The target is methionine--tRNA ligase.

Target sequence: MEDVTFDDFKKLDLRVAEIKACEDVKGADRLYHLTIDLGEERHIVAGIKGHYEKEELIGKRIIMVANLAPRTIRGITSHGMLLAASNSDKSSVVLVVADKDIPNGSSVS

Starting antibody Fv, numbered sequentially along each chain: VH: QVQLQQSGPRLVRPSQTLSLTCAISGDSINKLFQEWSWIRQSPSRGLEWLGRTLQVIVQWDDYAVSVKSRITVNPDTSRNQFTLQLNSVTPEDTALYYCARSSLVFNDDSGGEEYWGQGTLVTVSS VL: QSALTQPASVSGSPGQSITISCTGTSSGVRKNGYFSWYQQHPDKAPKVLLYEDSQRASGVSSRFSGSKSGNTASLTISGLQAEDQADYHCSSLANKNVVVFGGGTKLTVL

Structure prediction before any mutation:
């Protein structure tokens, strides 16, 4: 895997966002539709169902790539992607979150 | 246009590892919510889905129960390809192997389109 | 046996309609899971015809239609043509997003 340049890293718009709502995605066992707040309301589709229950997600301050090209999944247009850590066999998938309180939409670098 | 080109050996001996490669043109393996699969076909068992890899938050792999202990599907972003590795093969693994850009789990904007490789007939024998 | 059961063969005459069934076991396929249908001509890879039970893939003729009732999916081909002679496969999801295929149906156009 090649090194990335600092210019490449700067292309990512990384933000703190708060999960405000979580819904199932019809016909998909692994997907949630998340409504998030990064200083504005936004919708993303995330493949974390089975690792988190809906209730425990609400209020989490996650880290996301805010400028990912959008994709439409099951009629939902997803704008961005959260960051997660996983072990090698994917038995554990853990969201990356802000360590302390900070405003929604804060820049991550 | 999206095209999948397969490569790999056509003869493998029992107990060895079968390795096949699927090279992608006209699309990127590093595409969010896109499923990449291996399927095989034999006269006695018909079509058998073997497994897939896809990127949602992290790389997510699922494998058929019958091969789960022996199979790995690996994406390779630097070469824009993905591979099948099937360990400890027996003559029962003789089949025509296909790779595919599939949509069985996710629906994208392309209207359910799938793209399949040309197929690789692999014989497992002494 | 596959968790999805299809008839081994069906036949019809040009201009007729035929229906191919695909039935999943309650333990072998996910309840309310989607079915897909594939057409395969000799020496070619399968081509998707229908996804999500009844949605036609891009470029597929409206002569191909699909439906589902319970765990049984149906592919209907109207106005049979000689080029419809092929193998037809159904697929669906088992638990945990594992995919299963039916045994296939050989359609002969007389």
């Amino acid at each position: 895997m090649e090194d990335v340049t600092f210019d490449d890293f700067k292309k990512l718009d990384l933000r703190v966002a708060e999960i405000k709502a979580c819904e199932d995605v019809k016909g998909a066992d692994r997907l949630y539709h998340l409504t998030i707040d990064l200083g504005e309301e936004r919708h993303i589709v995330a493949g974390i169902k089975g690792h988190y229950e809906k209730e425990e997600l609400i209020g989490k301050r996650i880290i996301m790539v805010a400028n990912l090209a959008p994709r439409t999944i099951r009629g939902i247009t997803s704008h961005g992607m959260l960051l997660a850590a996983s072990n090698s066999d994917k038995s554990s998938v853990v969201l990356v979150v802000a360590d302390k309180d900070i405003p929604n939409g804060s820049s991550v670098s | 246009q999206v095209q999948l080109q397969q490569s790999g050996p056509r003869l493998v001996r029992p107990s060895q590892t079968l390795s096949l490669t699927c090279a992608i043109s006209g699309d990127s393996i590093n595409k969010l919510f896109q499923e990449w699969s291996w399927i095989r076909q034999s006269p006695s068992r018909g079509l058998e889905w073997l497994g897939r890899t896809l990127q949602v938050i992290v790389q997510w792999d699922d494998y058929a129960v019958s091969v789960k202990s022996r199979i790995t599907v690996n994406p390779d972003t630097s070469r824009n390809q993905f591979t099948l590795q099937l360990n400890s093969v027996t003559p029962e693994d003789t089949a025509l192997y296909y790779c595919a850009r599939s949509s069985l789990v996710f629906n994208d904007d392309s209207g359910g389109e799938e793209y399949w490789g040309q197929g690789t007939l692999v014989t497992v024998s002494s | 046996q596959s968790a999805l059961t299809q008839p081994a063969s069906v036949s019809g005459s040009p201009g007729q309609s035929i229906t191919i069934s695909c039935t999943g076991t309650s333990s072998g396929v996910r309840k309310n899971g989607y079915f897909s249908w594939y057409q395969q001509h000799p020496d070619k890879a399968p081509k998707v015809l229908l996804y999500e039970d009844s949605q036609r893939a891009s470029g597929v003729s409206s002569r191909f239609s699909g439906s589902k009732s319970g765990n049984t999916a149906s592919l209907t081909i109207s106005g049979l043509q000689a080029e419809d002679q092929a193998d037809y496969h159904c697929s669906s999801l088992a638990n945990k997003n594992v995919v299963v295929f039916g045994g296939g149906t050989k359609l002969t156009v007389l």

All structures here are modeled, and every effect on binding is a prediction rather than a measurement.

## Mutant 1

VH Gln59 to Trp replaces a CDR-H2 residue that rests against target Lys90. Computed binding goes down, and Gln59 stays. The mutant has no reliable pose, so a poor fit for the bulky indole is only a guess.

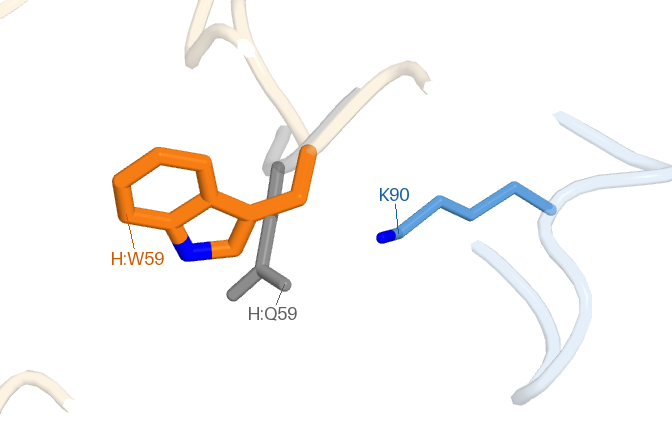
VH Gln59 to Trp near target Lys90, with the old side chain gray, the new one orange and target residues blue. Only one of the repeated predictions is pictured each time, with dashes for its possible hydrogen bonds; the discussion ignores those that don't recur across predictions.

## Mutant 2

VH Phe106 to Tyr adds a hydroxyl to a CDR-H3 ring touching target Leu31. Predicted affinity increases, and the edit enters the parent sequence.

Tyr106 lies against target Arg74 and forms a backbone-to-backbone hydrogen bond with target Thr72. Elsewhere, VH Val56 reaches target Leu31, VH Trp60 hydrogen-bonds to the target Gly47 backbone, and VH Val58 trades target Lys90 for Val93. VH Ile57 leaves target Ala84, and VH Val105 loses its backbone hydrogen bond to target Arg74. The gain may reflect this broad resettling more than any bond from the hydroxyl.

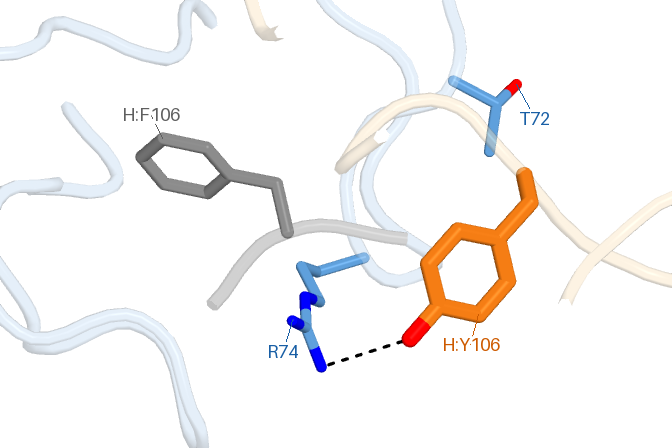
VH Phe106 to Tyr with target Thr72 and Arg74, the old binder overlaid on the new pose.

## Mutant 3

VH Val56 to Tyr puts a ring where a compact CDR-H2 side chain meets target Leu31 and Gly47. The mutant ranks worse and is dropped. Its placement is uncertain, but the site may be closely matched to valine's shape.

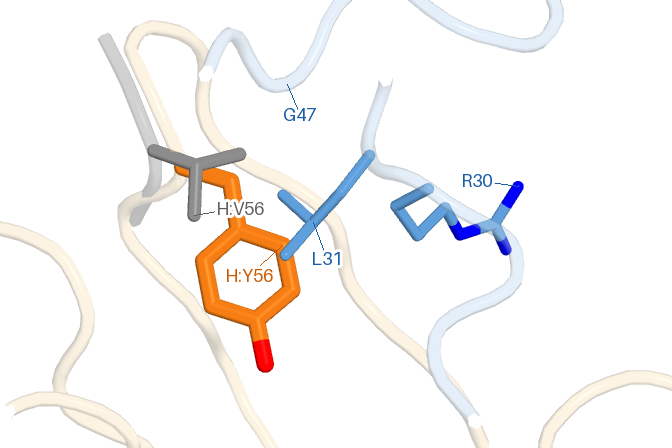
VH Val56 to Tyr beside target Arg30, Leu31 and Gly47.

## Mutant 4

VL Tyr34 to Ile removes a CDR-L1 ring lying against target Lys26 and Gly27. Predicted affinity is about unchanged, so the parent sequence keeps Tyr34. Isoleucine touches the same residues, and VL Leu93 now meets target Gly27, suggesting that this contact does not require an aromatic ring.

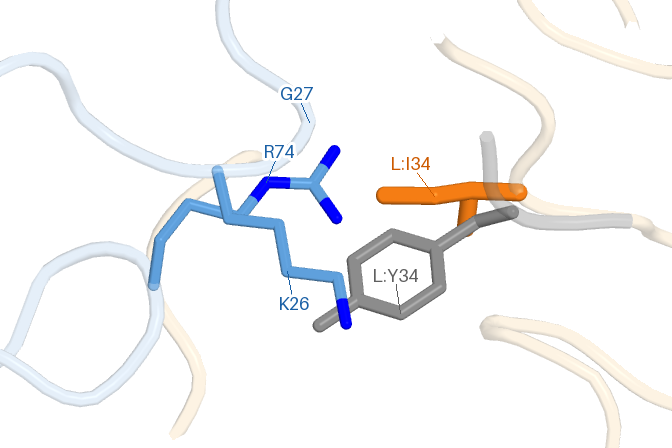
VL Tyr34 to Ile with target Lys26, Gly27 and Arg74.

## Mutant 5

VH Val56 to Ile adds one carbon to the side chain touching target Leu31 and Gly47. The result is a large predicted loss, and valine stays. No dependable pose emerges. A snug site is plausible, although size alone cannot explain why isoleucine fares worse than tyrosine.

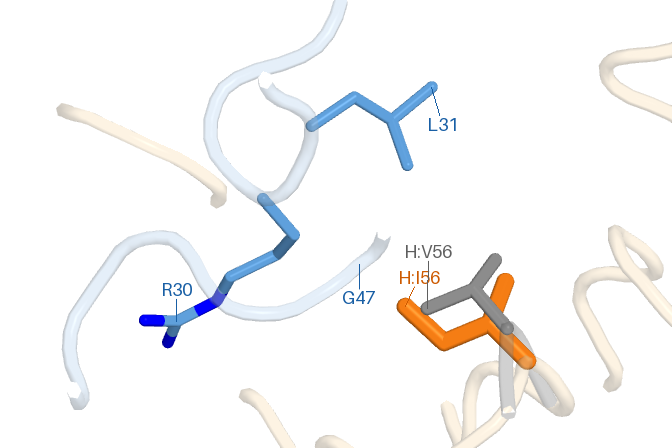
VH Val56 to Ile near target Arg30, Leu31 and Gly47.

## Mutant 6

VH Trp60 to Ser removes a CDR-H2 indole that contacts target Arg30, Lys49, Gly50 and His51 and hydrogen-bonds to the target Gly47 backbone. The edit is predicted to impair binding and is discarded. The new contacts are unresolved; serine is probably too short to cover this surface or reach that backbone.

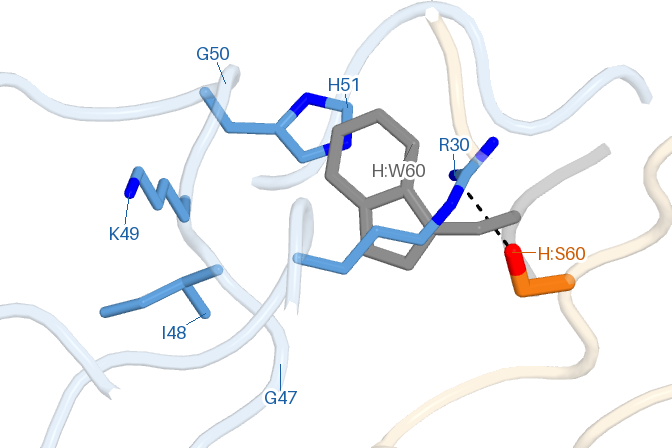
VH Trp60 to Ser with target Arg30 and Gly47 through His51.

## Mutant 7

VL Glu52 to Arg reverses the charge of a CDR-L2 residue salt-bridged to target Arg74. Predicted affinity decreases sharply, so glutamate remains. The complex cannot be modeled with confidence, but replacing attraction with repulsion is a likely cause.

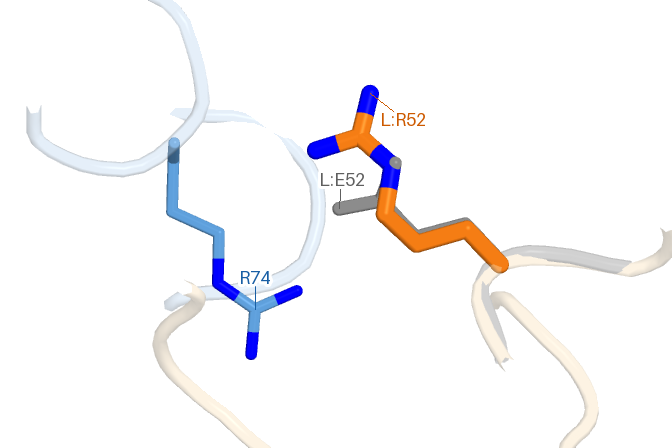
VL Glu52 to Arg near target Arg74, the mutant overlaid on the parent's pose.

## Mutant 8

VH Trp60 to Arg exchanges the ring spanning target Arg30 and the Gly47 to His51 stretch for a flexible, positive side chain. Computed binding goes down steeply, and the edit is not kept. There is no trustworthy pose. Arginine gives up the aromatic face and may be repelled by target Arg30 and Lys49.

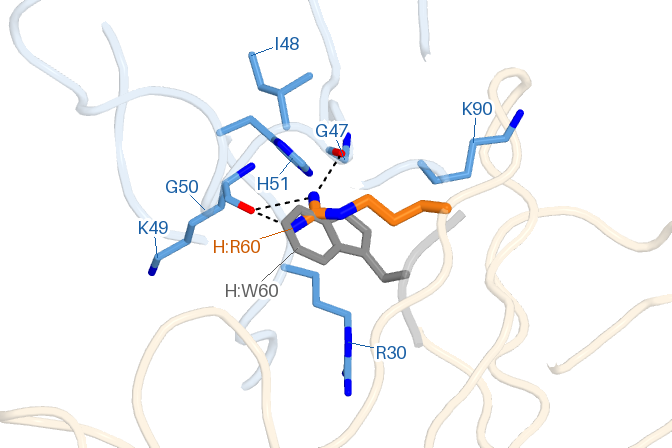
VH Trp60 to Arg with target Arg30, Gly47 through His51, and Lys90.

## Mutant 9

VH Leu104 to Gly strips the side chain from a CDR-H3 residue whose backbone hydrogen-bonds to that of target Arg74. This mutant ranks far worse, leaving Leu104 in place. Its pose is uncertain. Glycine could make the same bond, so the cost may come from a more flexible loop that no longer holds its backbone in position.

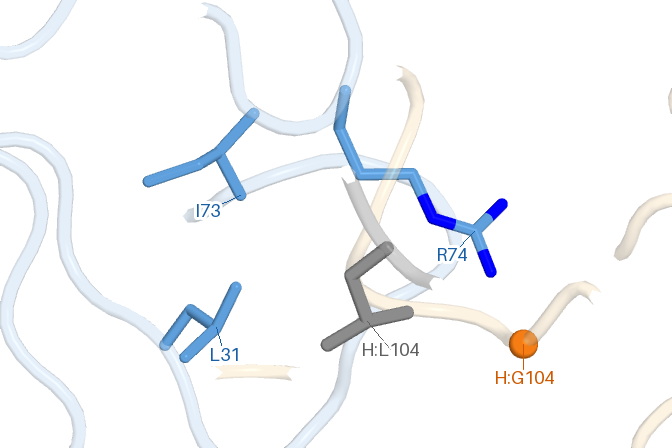
VH Leu104 to Gly with target Leu31, Ile73 and Arg74, the mutant overlaid on the parent's pose.

## Mutant 10

VL Glu52 to Trp puts a large neutral ring in place of the carboxylate paired with target Arg74. A large predicted loss follows, and the parent sequence stands. No reliable arrangement is found. Both arginine and tryptophan remove the negative charge and add bulk, and either effect could be responsible.

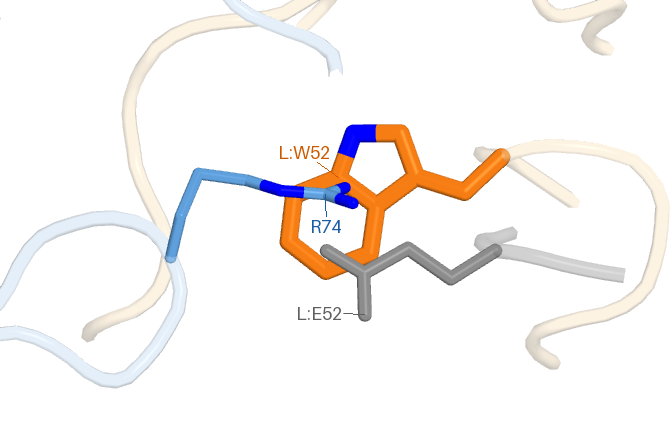
VL Glu52 to Trp beside target Arg74.

## Mutant 11

VH Ile57 to Thr makes a CDR-H2 side chain smaller and polar where it touches target Ala46, Met81 and Leu82. Computed binding goes up, and Thr57 is carried forward.

Threonine sits against target Gly47 and Ile48 and hydrogen-bonds to the Gly47 backbone, while VH Trp60 gains packing against the same glycine. It keeps isoleucine's branching and probably benefits from satisfying an exposed backbone group, enough to outweigh the lost hydrophobic contacts.

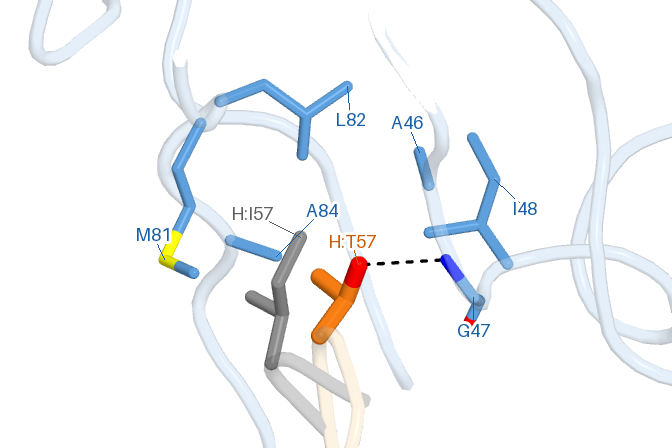
VH Ile57 to Thr among target Ala46, Gly47, Ile48, Met81, Leu82 and Ala84.

## Mutant 12

VH Val58 to Asn introduces an amide where CDR-H2 contacts target Val93. The edit is predicted to impair binding severely and is dropped. Asparagine only grazes target Ala84, Ala85, Ser86, Lys90 and Val93, and VH Val105 loses contact with target Arg71. The amide likely sacrifices a hydrophobic contact without finding a hydrogen-bond partner.

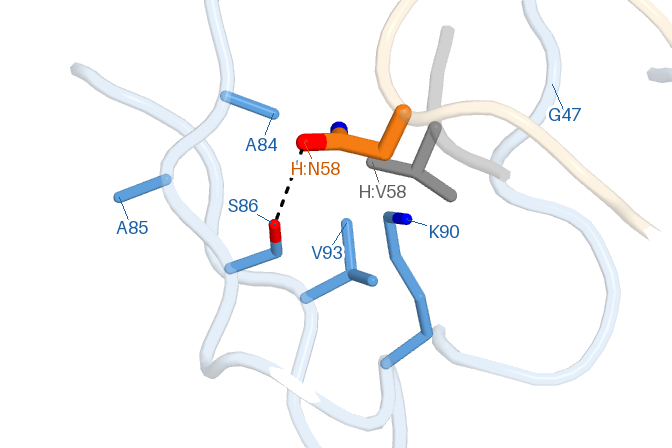
VH Val58 to Asn near target Ala84 through Ser86, Lys90 and Val93.

## Mutant 13

VH Trp60 to Tyr changes the ring that covers target Arg30 and Gly47 through His51 and hydrogen-bonds to the Gly47 backbone. The outcome is a predicted gain, and Tyr60 joins the parent sequence.

Tyrosine keeps that bond, adds one to target His51, and rests against target Arg30, Gly47 and Lys90. That lysine also gains packing from VH Val58 and a backbone hydrogen bond with VH Gln59. Given the serine and arginine results, the site seems to favor an aromatic ring bearing a polar group, and tyrosine's hydroxyl can both donate and accept hydrogen bonds.

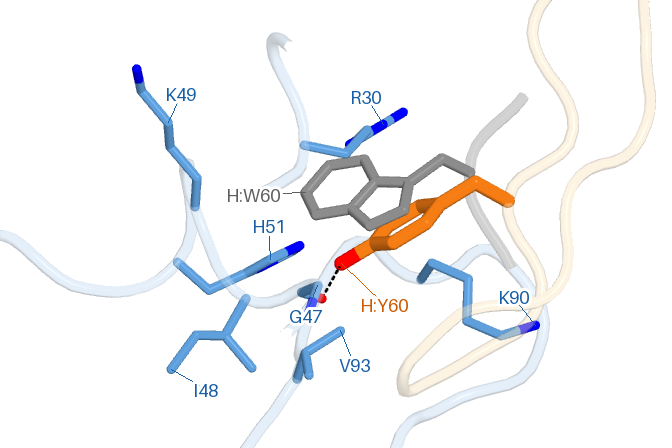
VH Trp60 to Tyr with target residues including Arg30, Gly47, His51 and Lys90.

## Mutant 14

VH Arg52 to Gln neutralizes a CDR-H2 charge close to the similarly positive target Arg30. The mutant ranks about the same, and Arg52 is retained.

Glutamine makes no lasting target contact. VH Lys31, Leu32 and Phe33 engage target Arg71, but VH Leu32, Phe33 and Thr57 lose target Met81, Leu31 and Ile48, respectively. Any relief from repulsion may be offset in this exchange.

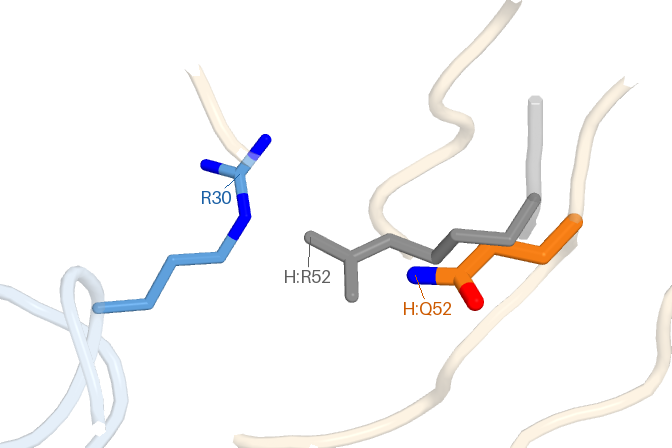
VH Arg52 to Gln beside target Arg30.

## Mutant 15

VH Val56 to Ala trims the side chain resting on target Leu31 and Gly47. Predicted affinity decreases, so valine is kept.

Alanine scarcely reaches either residue. VH Gln59 and Tyr60 lose their contacts with target Lys90, and VL Lys68 approaches the like-charged target Lys26. New packing of VH Tyr60 on target His51 and VH Leu104 on target Arg74 apparently does not compensate. Alanine seems to underfill a site that larger residues also fit poorly.

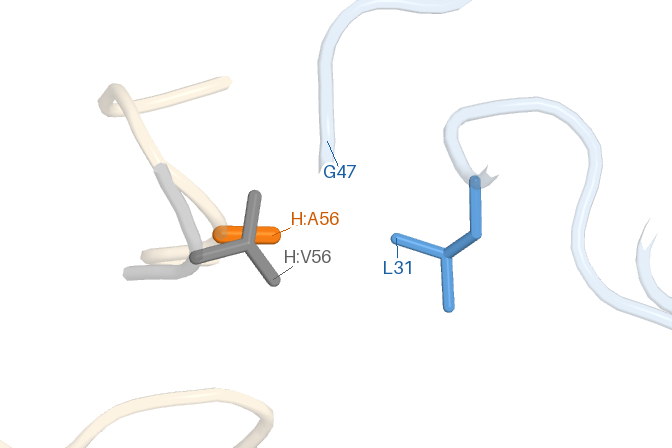
VH Val56 to Ala with target Leu31 and Gly47.

## Mutant 16

VH Tyr60 to Gly deletes the side chain that touches target Arg30, Gly47 and Lys90 and hydrogen-bonds to target His51 and the Gly47 backbone. Computed binding goes down greatly, and tyrosine stays. The pose is unresolved; losing both the ring and its hydroxyl is the likely cause, perhaps along with a looser loop.

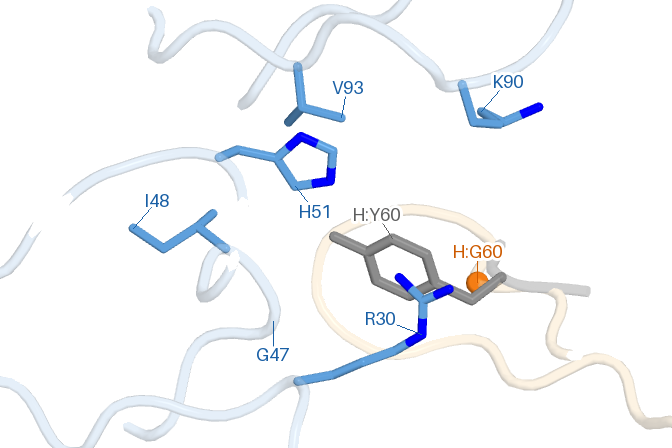
VH Tyr60 to Gly with target residues including Arg30, Gly47, His51 and Lys90.

## What the predictions favor

The best design carries VH Phe106 to Tyr, VH Ile57 to Thr and VH Trp60 to Tyr, and ranks far better than the start, with a confidently modeled interface.

Final sequence: VH: QVQLQQSGPRLVRPSQTLSLTCAISGDSINKLFQEWSWIRQSPSRGLEWLGRTLQVTVQYDDYAVSVKSRITVNPDTSRNQFTLQLNSVTPEDTALYYCARSSLVYNDDSGGEEYWGQGTLVTVSS VL: QSALTQPASVSGSPGQSITISCTGTSSGVRKNGYFSWYQQHPDKAPKVLLYEDSQRASGVSSRFSGSKSGNTASLTISGLQAEDQADYHCSSLANKNVVVFGGGTKLTVL

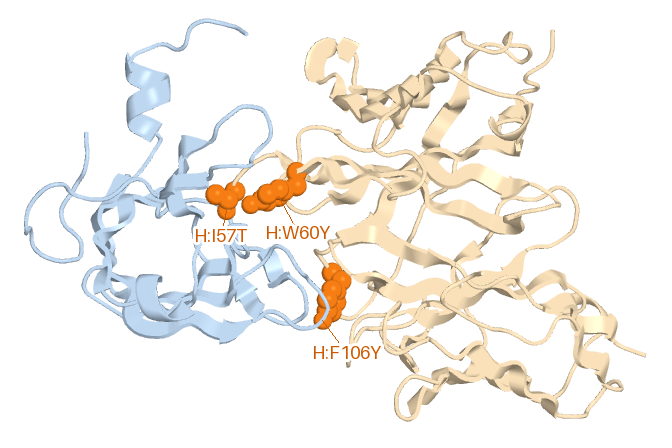
The whole final complex, with the target pale blue, the binder pale orange and side chains that differ from the start as orange spheres.

The predictions favor a CDR-H2 fitted closely around the target's Gly47 loop. VH position 56 does best with valine, position 57 with a small hydroxyl side chain that reaches the target backbone, and position 60 with an aromatic ring that hydrogen-bonds, preferably tyrosine. Nearby, hydrophobic VH Val58 suits target Val93, and VH Gln59 is preferred over tryptophan beside target Lys90.

In CDR-H3, the favored VH Leu104 and Tyr106 pair their backbones with target Arg74 and Thr72. Glutamate is preferred at VL position 52, although its earlier salt bridge to target Arg74 is not among the final contacts. The final model also has salt bridges from VH Asp62 to target Arg30 and VL Arg30 to target Asp29, plus hydrophobic packing by VH Leu32 and Phe33, all untested by edits.

VL position 34 tolerates isoleucine, and VH position 52 tolerates glutamine. The predictions argue against resizing VH Val56, an amide at VH 58, small or positive residues at VH 60, glycine at VH 104, and bulky or positive replacements for VL Glu52.